The target is a sirohydrochlorin cobaltochelatase from the Terrabacteria group, or possibly one domain of that protein. The site considered here spans strands, helices and loops, and mixes aromatic and aliphatic side chains with charged ones.

Target sequence: MTKMVYSPRFARELSRVASARVDQKIYDTLDIIEAVPSIGSRNIPRMIQVEFGEGVLKMVVDPFDIFYEYFDALDTVYVYTLVFQRQAR

Starting nanobody (VHH) sequence: EVQLVESGGRLVRTGGSLRLSCAASGFTSSIILMGWFRQAPGKEREVVAAIIVVSDSTWHADFVKGRFTISRDNAKNTVYLQMNSLKPEDTAVYYCAAEALYYSGGSYNKYLYWGQGTQVTVSS

Folding the sequences together gives this model.
């Protein structure tokens, strides 16, 4: 069973989400990532790729992006951060 | 040629400490994860600890509960496992592993490389 690990940065950013509807969409998206870790996009902003490397994946949950990576060796998803989309530009 | 070479496994007493080392060489691709796995005879291999290369974020299995610490030396492409408060149930062959990311044929592929293993034996 795929393990989900959340960085302290992700946890902090998630705590700042004010909308219950957006909050629920984020949780639903994390469930999708758990089920199909490879689903994310590799179309990553340069600054994010510099910070998190070539393996990082993105899922869009408007108005946020979730950045994560899947490590086959551990069968584990590590969720790096949640970024407000205007800040990622 | 890709190589992972473990060292440091030996016989130690219960409550003792041991430091394992793993040197990676020959990689022409991005190593994204390095870690330690272990396997006792007749048991399935299990993950002990891992470190995400780009961020140095670490992960440790619950059964080590702060007794083991993974670390990495960027300059030498070397990962370490500091093992404290050792118990007889920690007896196993410890394997270094590296997951590498390759871009080939228009897509990313992941490959997992294993070392030969180093025996750790914890006596009563």

The site includes target Val5, Glu69, Phe71, Tyr78 and Tyr80 in strands, Phe52, Asp72, Ala73 and Leu74 in helices, and Arg42 and Glu54 in loops. Residues are numbered sequentially along each chain, not by an antibody scheme. All structures are computed models, and effects on binding are predicted from them rather than measured. Each variant mutates the best nanobody so far, called the template, and is compared with it. The first template is the starting design, which cannot be placed on the target with confidence.

## Variant 1: Ile52Ser

Ile52Ser, in CDR2, is predicted to be damaging. Neither design adopts a reliable pose, so contacts cannot explain the result, although removing a hydrophobic side chain may cost useful packing surface.

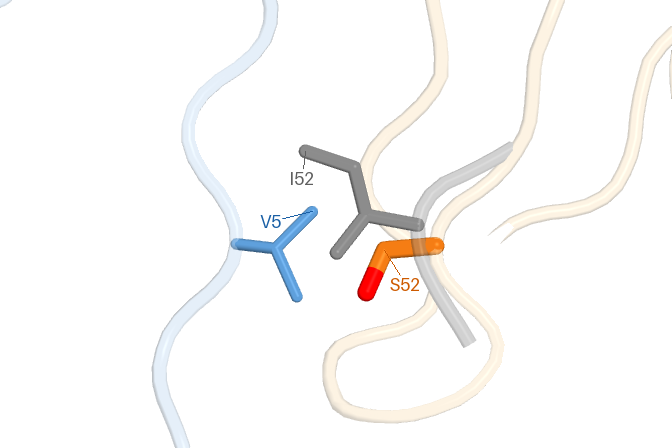
Ile52Ser near target Val5, with the old binder laid onto the new pose, the old side chain in gray, the new in orange and the target in blue. Here and below, any dashes link polar atoms that lie close in one sampled model; a bond that most other predictions lack is treated as absent in the text.

## Variant 2: Ile32Lys

In CDR1, Ile32Lys is predicted to be tolerated, with no clear gain. The lysine donates a hydrogen bond to the backbone of target Phe52, but the uncertain starting pose allows no comparison of contacts. The template is unchanged.

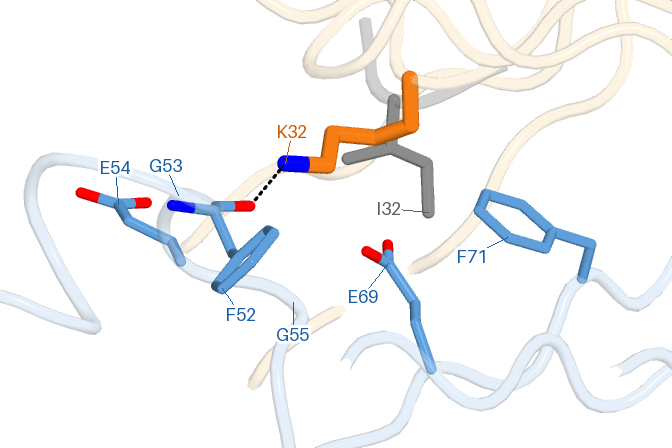
Ile32Lys with target Phe52, Glu54, Glu69 and Phe71.

## Variant 3: Leu112Ile

The CDR3 mutation Leu112Ile is predicted to be advantageous and enters the template. The nanobody now has a defined pose, with Ile112 resting against target Asp72 and Ala73. Since leucine and isoleucine are isomers, the benefit probably reflects side-chain shape or backbone preference.

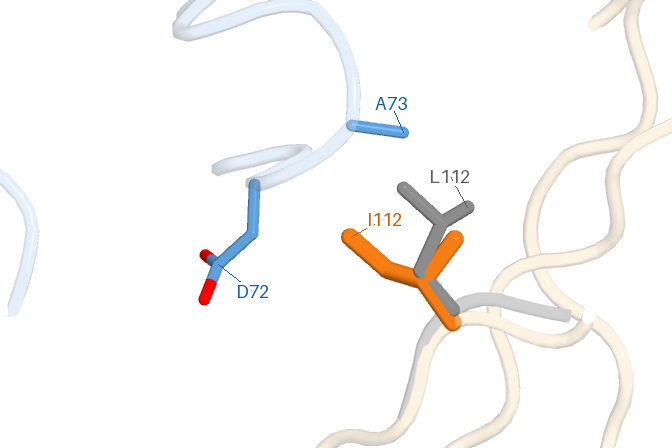
Leu112Ile beside target Asp72 and Ala73.

## Variant 4: Val54Glu

For Val54Glu, in CDR2, the predicted effect is damaging. Valine lies against target Phe52, whereas the glutamate variant can no longer be placed reliably. A carboxylate is probably ill suited to this aromatic surface, particularly with target Glu51 nearby.

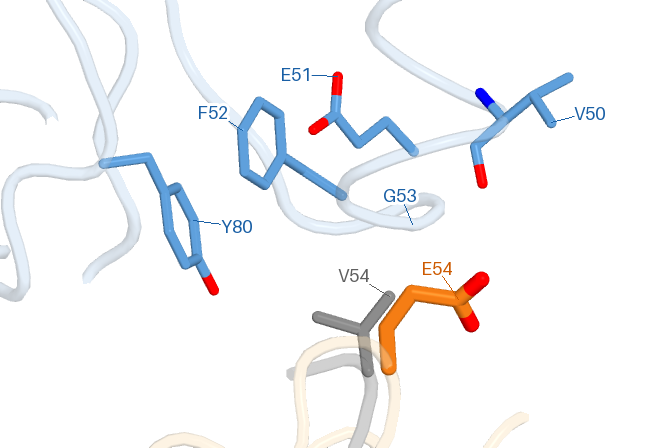
Val54Glu with target Glu51, Phe52 and Tyr80.

## Variant 5: Ser55Val

At the next CDR2 position, Ser55Val is predicted to be advantageous and is retained. Serine only grazes target Tyr80, while valine packs against both Tyr80 and Phe52, suggesting that its methyl groups cover these rings better than a hydroxyl does. Binder Tyr108 also gains contact with target Glu54.

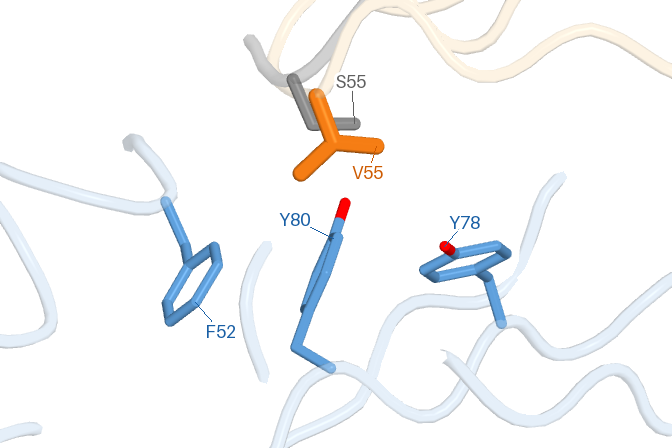
Ser55Val among target Phe52, Tyr78 and Tyr80.

## Variant 6: Ile32Arg

Ile32Arg is predicted to be advantageous and joins the template. In place of isoleucine's packing against target Phe71, arginine forms a salt bridge with Glu69 and a hydrogen bond to the Phe52 backbone. Its guanidinium group can serve both partners at once, which appears to outweigh the lost contact between binder Tyr108 and target Glu54.

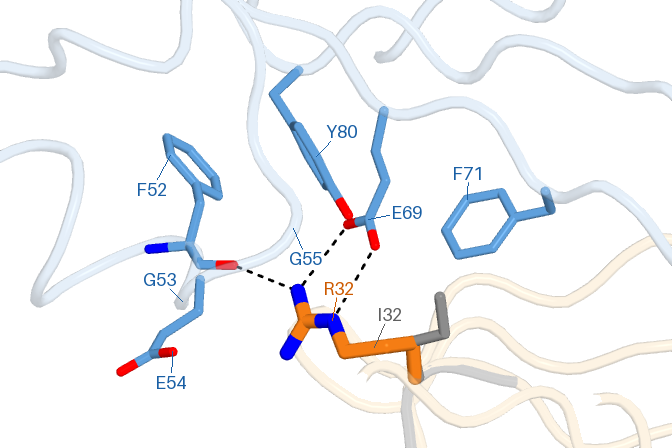
Ile32Arg with target Phe52, Glu69 and Phe71.

## Variant 7: Arg32Lys

The charge-preserving mutation Arg32Lys is predicted to be damaging. Lysine keeps the links to target Glu69 and Phe52, adds a hydrogen bond to the Glu54 backbone and touches Phe71, while binder Tyr108 returns to target Glu54. These gains do not explain the outcome. Arginine's planar group may simply offer better bonding geometry.

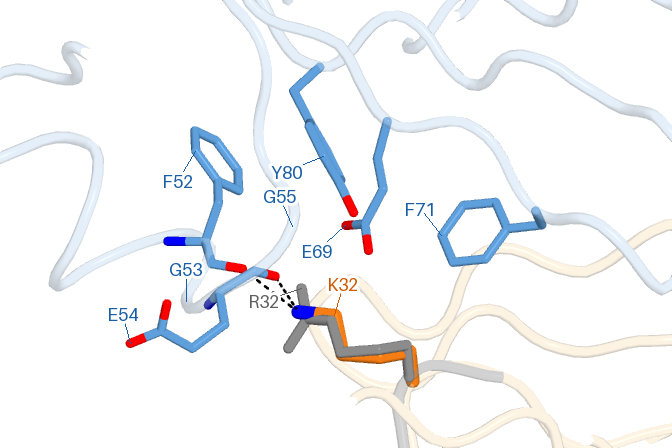
Arg32Lys with target Phe52, Glu54, Glu69 and Phe71.

## Variant 8: Asn109Asp

Asn109Asp, in CDR3, is predicted to be tolerated but is not carried forward. Neither side chain maintains contact with the target, which is consistent with the added charge making little difference.

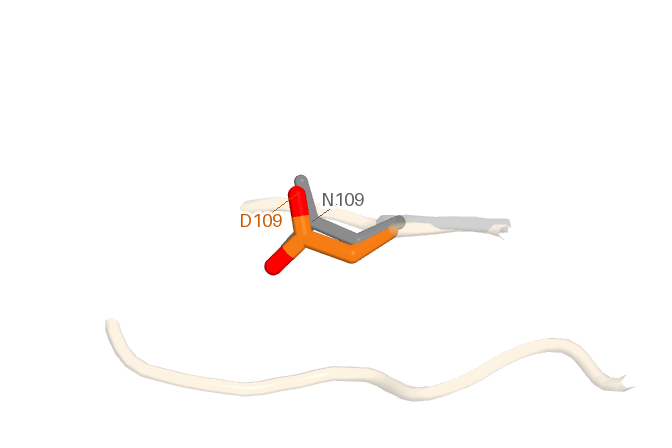
Asn109Asp, with no target residue near enough to be drawn.

## Variant 9: Ser57Phe

Introducing Ser57Phe into CDR2 is predicted to be advantageous, and this variant becomes the template. Serine touches only target Tyr78, whereas phenylalanine also reaches Val5. The ring plausibly extends hydrophobic coverage across the target's strands.

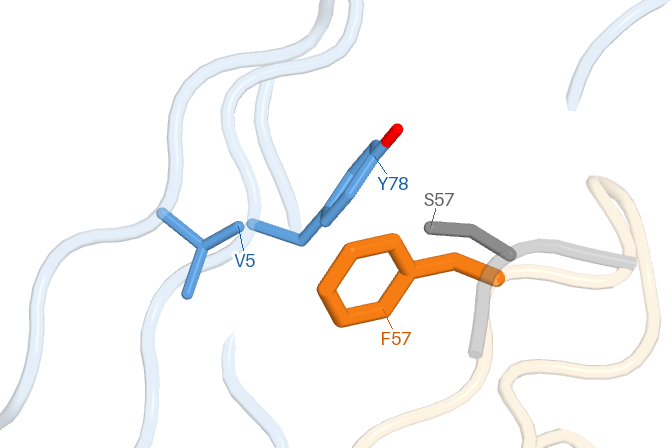
Ser57Phe beside target Val5 and Tyr78.

## Variant 10: Tyr108Gly

Removing a CDR3 side chain through Tyr108Gly is predicted to be tolerated. The contact with target Arg42 disappears, but binder Tyr103 now packs against that arginine and may compensate. With no net gain, the template keeps Tyr108.

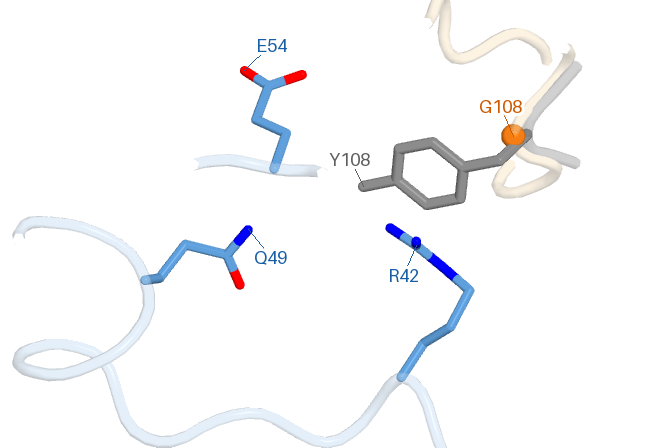
Tyr108Gly with target Arg42, Gln49 and Glu54.

## Variant 11: Leu33Trp

Leu33Trp, in CDR1, is predicted to be severely damaging. Leucine sits against target Phe71 and Leu74; tryptophan keeps Phe71 but exchanges Leu74 for Ala73. Binder Phe37, Val47 and Glu99 lose their packing against target Ala73, Leu74 and Phe71, respectively. The bulky indole seems to displace its neighbours, a cost not recovered by new contacts from binder Trp59 to target Thr76 and from binder Tyr108 to target Glu54.

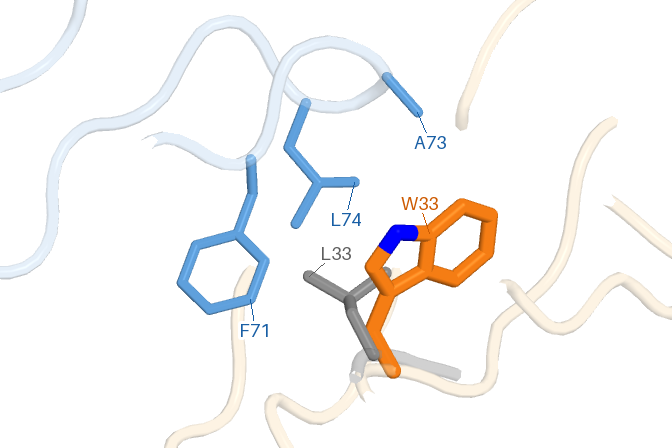
Leu33Trp among target Phe71, Ala73 and Leu74.

## Variant 12: Phe57Trp + Tyr111Glu

Together, Phe57Trp + Tyr111Glu are predicted to be advantageous, and both are retained. Tryptophan meets the same target residues as phenylalanine, Val5 and Tyr78, and binder Tyr108 regains target Glu54. Position 111 in CDR3 has no persistent target contact before or after. The larger ring may bury more surface, but neither mutation is tested alone, so the benefit cannot be assigned to either.

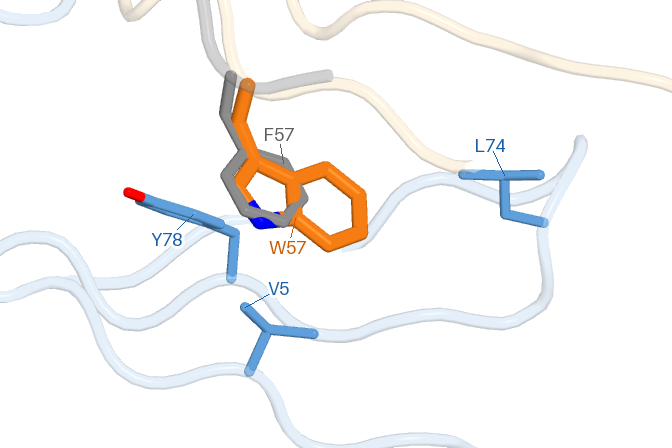
Phe57Trp with target Val5, Leu74 and Tyr78.

## Variant 13: Ile52Trp

The predicted effect of Ile52Trp is strongly damaging. In the template, binder Ile52 lies against target Phe71 and Tyr78; with tryptophan, the pose becomes uncertain. Taken with the earlier serine variant, this suggests a space that suits a medium-sized hydrophobic residue.

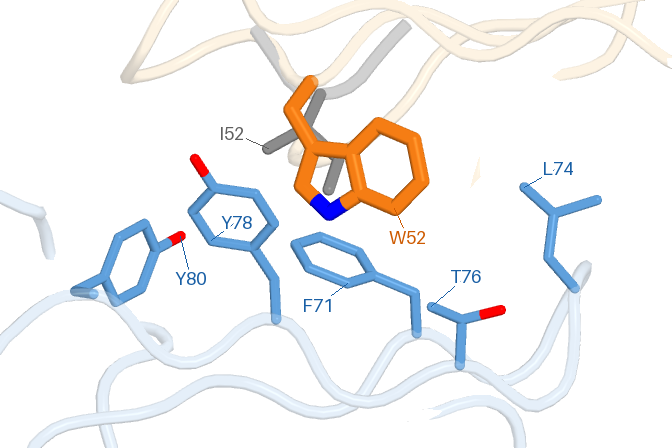
Ile52Trp with target Phe71, Leu74, Tyr78 and Tyr80.

## Variant 14: Arg32His

Arg32His is predicted to be highly damaging. In the current template, arginine packs against target Phe71 as well as bonding to Glu69 and the Phe52 backbone. Histidine offers only a hydrogen bond to target Glu69 and packing against Glu54. Being shorter and mostly neutral, it probably lacks both the reach and the charge to substitute.

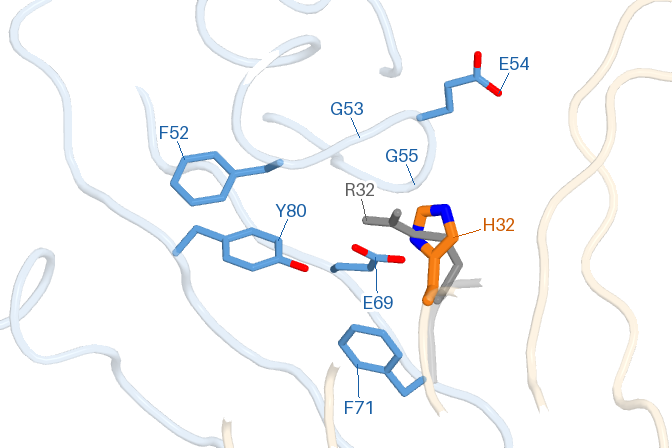
Arg32His with target Phe52, Glu54, Glu69 and Phe71.

## Variant 15: Arg32Ile + Trp57Glu

Combining Arg32Ile + Trp57Glu is predicted to be severely damaging. Isoleucine keeps the packing against target Phe71 but neither polar interaction, and glutamate touches target Tyr78 without reaching Val5. Binder Val55, Trp59 and Tyr108 also lose their contacts with target Tyr78, Leu74 and Glu54, respectively, although binder Ser30 gains a hydrogen bond to that glutamate. Both mutations plausibly contribute, in unknown proportions.

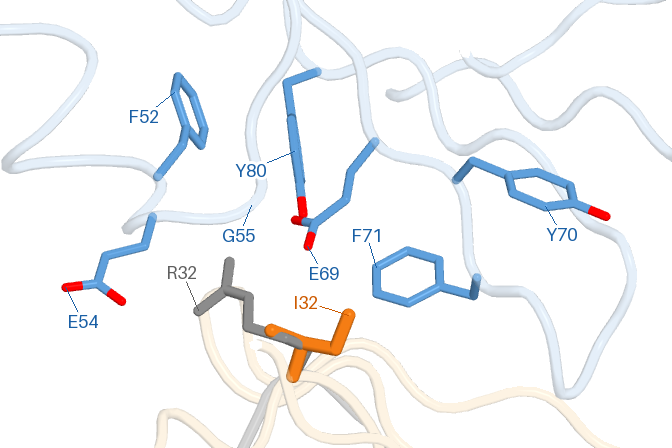
Arg32Ile with target Phe52, Glu69 and Phe71.

## Variant 16: Arg32Ser

With Arg32Ser, the prediction is a damaging change. Serine only brushes target Glu69 and Phe71 and makes no bond to Phe52. Binder Lys110 shifts its salt bridge from target Asp72 to Glu69, which may partly replace the missing charge and explain why the penalty is milder than with histidine.

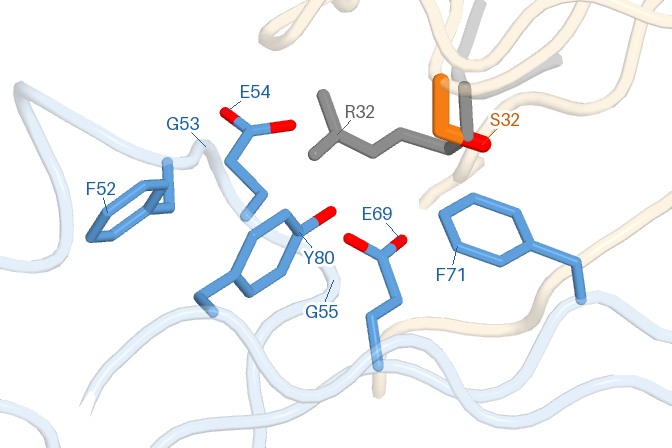
Arg32Ser near target Phe52, Glu69 and Phe71.

## Variant 17: Lys110Leu

In CDR3, Lys110Leu is predicted to be damaging. Lysine forms a salt bridge with target Asp72 and a hydrogen bond to the Tyr70 backbone; leucine's side chain can make neither and finds no lasting contact. Binder Arg32 switches its backbone partner from target Phe52 to Tyr70, while binder Val55 and Glu99 lose packing against target Phe52 and Phe71, respectively. The lysine therefore seems to help organise the surrounding interface.

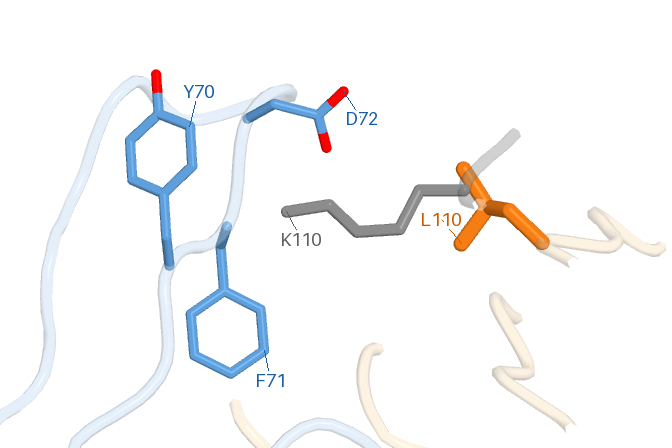
Lys110Leu beside target Tyr70, Phe71 and Asp72.

## Variant 18: Arg32His + Ile112Phe

The pair Arg32His + Ile112Phe is predicted to be strongly damaging. Histidine touches and hydrogen-bonds to target Glu69, but the salt bridge and the contacts with Phe52 and Phe71 are gone. Phenylalanine, like isoleucine, rests on target Ala73. Binder Leu33 loses target Leu74, and binder Glu99 loses its packing on target Phe71 and its bond to the Asp72 backbone, while binder Tyr108 gains target Gly55. Arg32His alone already carries a large penalty, so the effect of Ile112Phe remains unresolved.

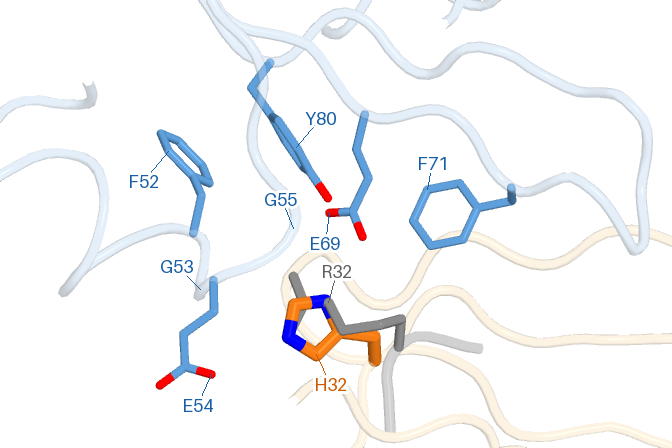
Arg32His among target Phe52, Gly55, Glu69 and Phe71.

## The resulting design

The best design overall is variant 12, which differs from the start by Ile32Arg + Ser55Val + Ser57Trp + Tyr111Glu + Leu112Ile. It is predicted to be far better than the starting nanobody, and its interface is modelled with confidence.

Final nanobody sequence: EVQLVESGGRLVRTGGSLRLSCAASGFTSSIRLMGWFRQAPGKEREVVAAIIVVVDWTWHADFVKGRFTISRDNAKNTVYLQMNSLKPEDTAVYYCAAEALYYSGGSYNKEIYWGQGTQVTVSS

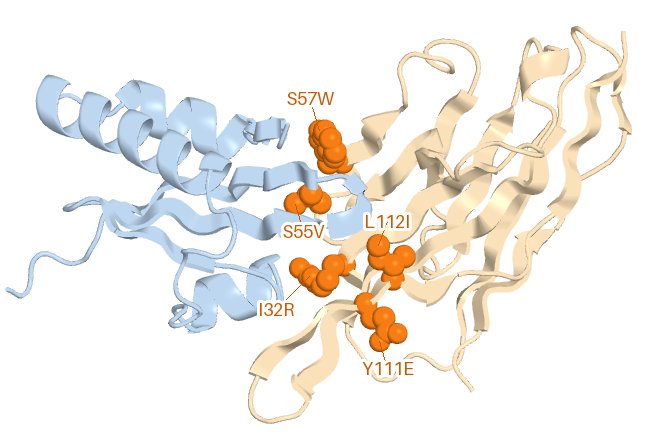
The whole final complex, with the target in pale blue, the binder in pale orange and the side chains that differ from the start as orange spheres.

## What the predictions favour

The predictions favour a closely fitted hydrophobic surface over the target's aromatic residues. Medium-sized aliphatic side chains suit binder positions 33 and 52, where leucine covers target Phe71 and Leu74 and isoleucine covers Phe71 and Tyr78. Valines at binder positions 54 and 55 meet target Phe52 and Tyr80, and an aromatic residue at 57 spans target Val5 and Tyr78. Binder Val47, Ala50 and Trp59 gather around target Leu74, while isoleucine is preferred to leucine at 112, beside target Ala73.

Well-placed positive charges complement this packing. Arginine is the best residue tried at binder position 32, linking target Glu69 to the Phe52 backbone, and lysine at 110 links target Asp72 to the Tyr70 backbone. Binder Glu99 also bonds to the backbone of target Asp72 and Ala73, although no variant tests its importance. Positions 108 and 109 appear more permissive, on the evidence of one mutation each.

The predictions argue against tryptophan at binder positions 33 or 52, serine at 52, glutamate at 54 and loss of the positive charge at 32 or 110. Even lysine falls short of arginine at 32 despite making more contacts, which suggests that side-chain shape and fit matter alongside charge.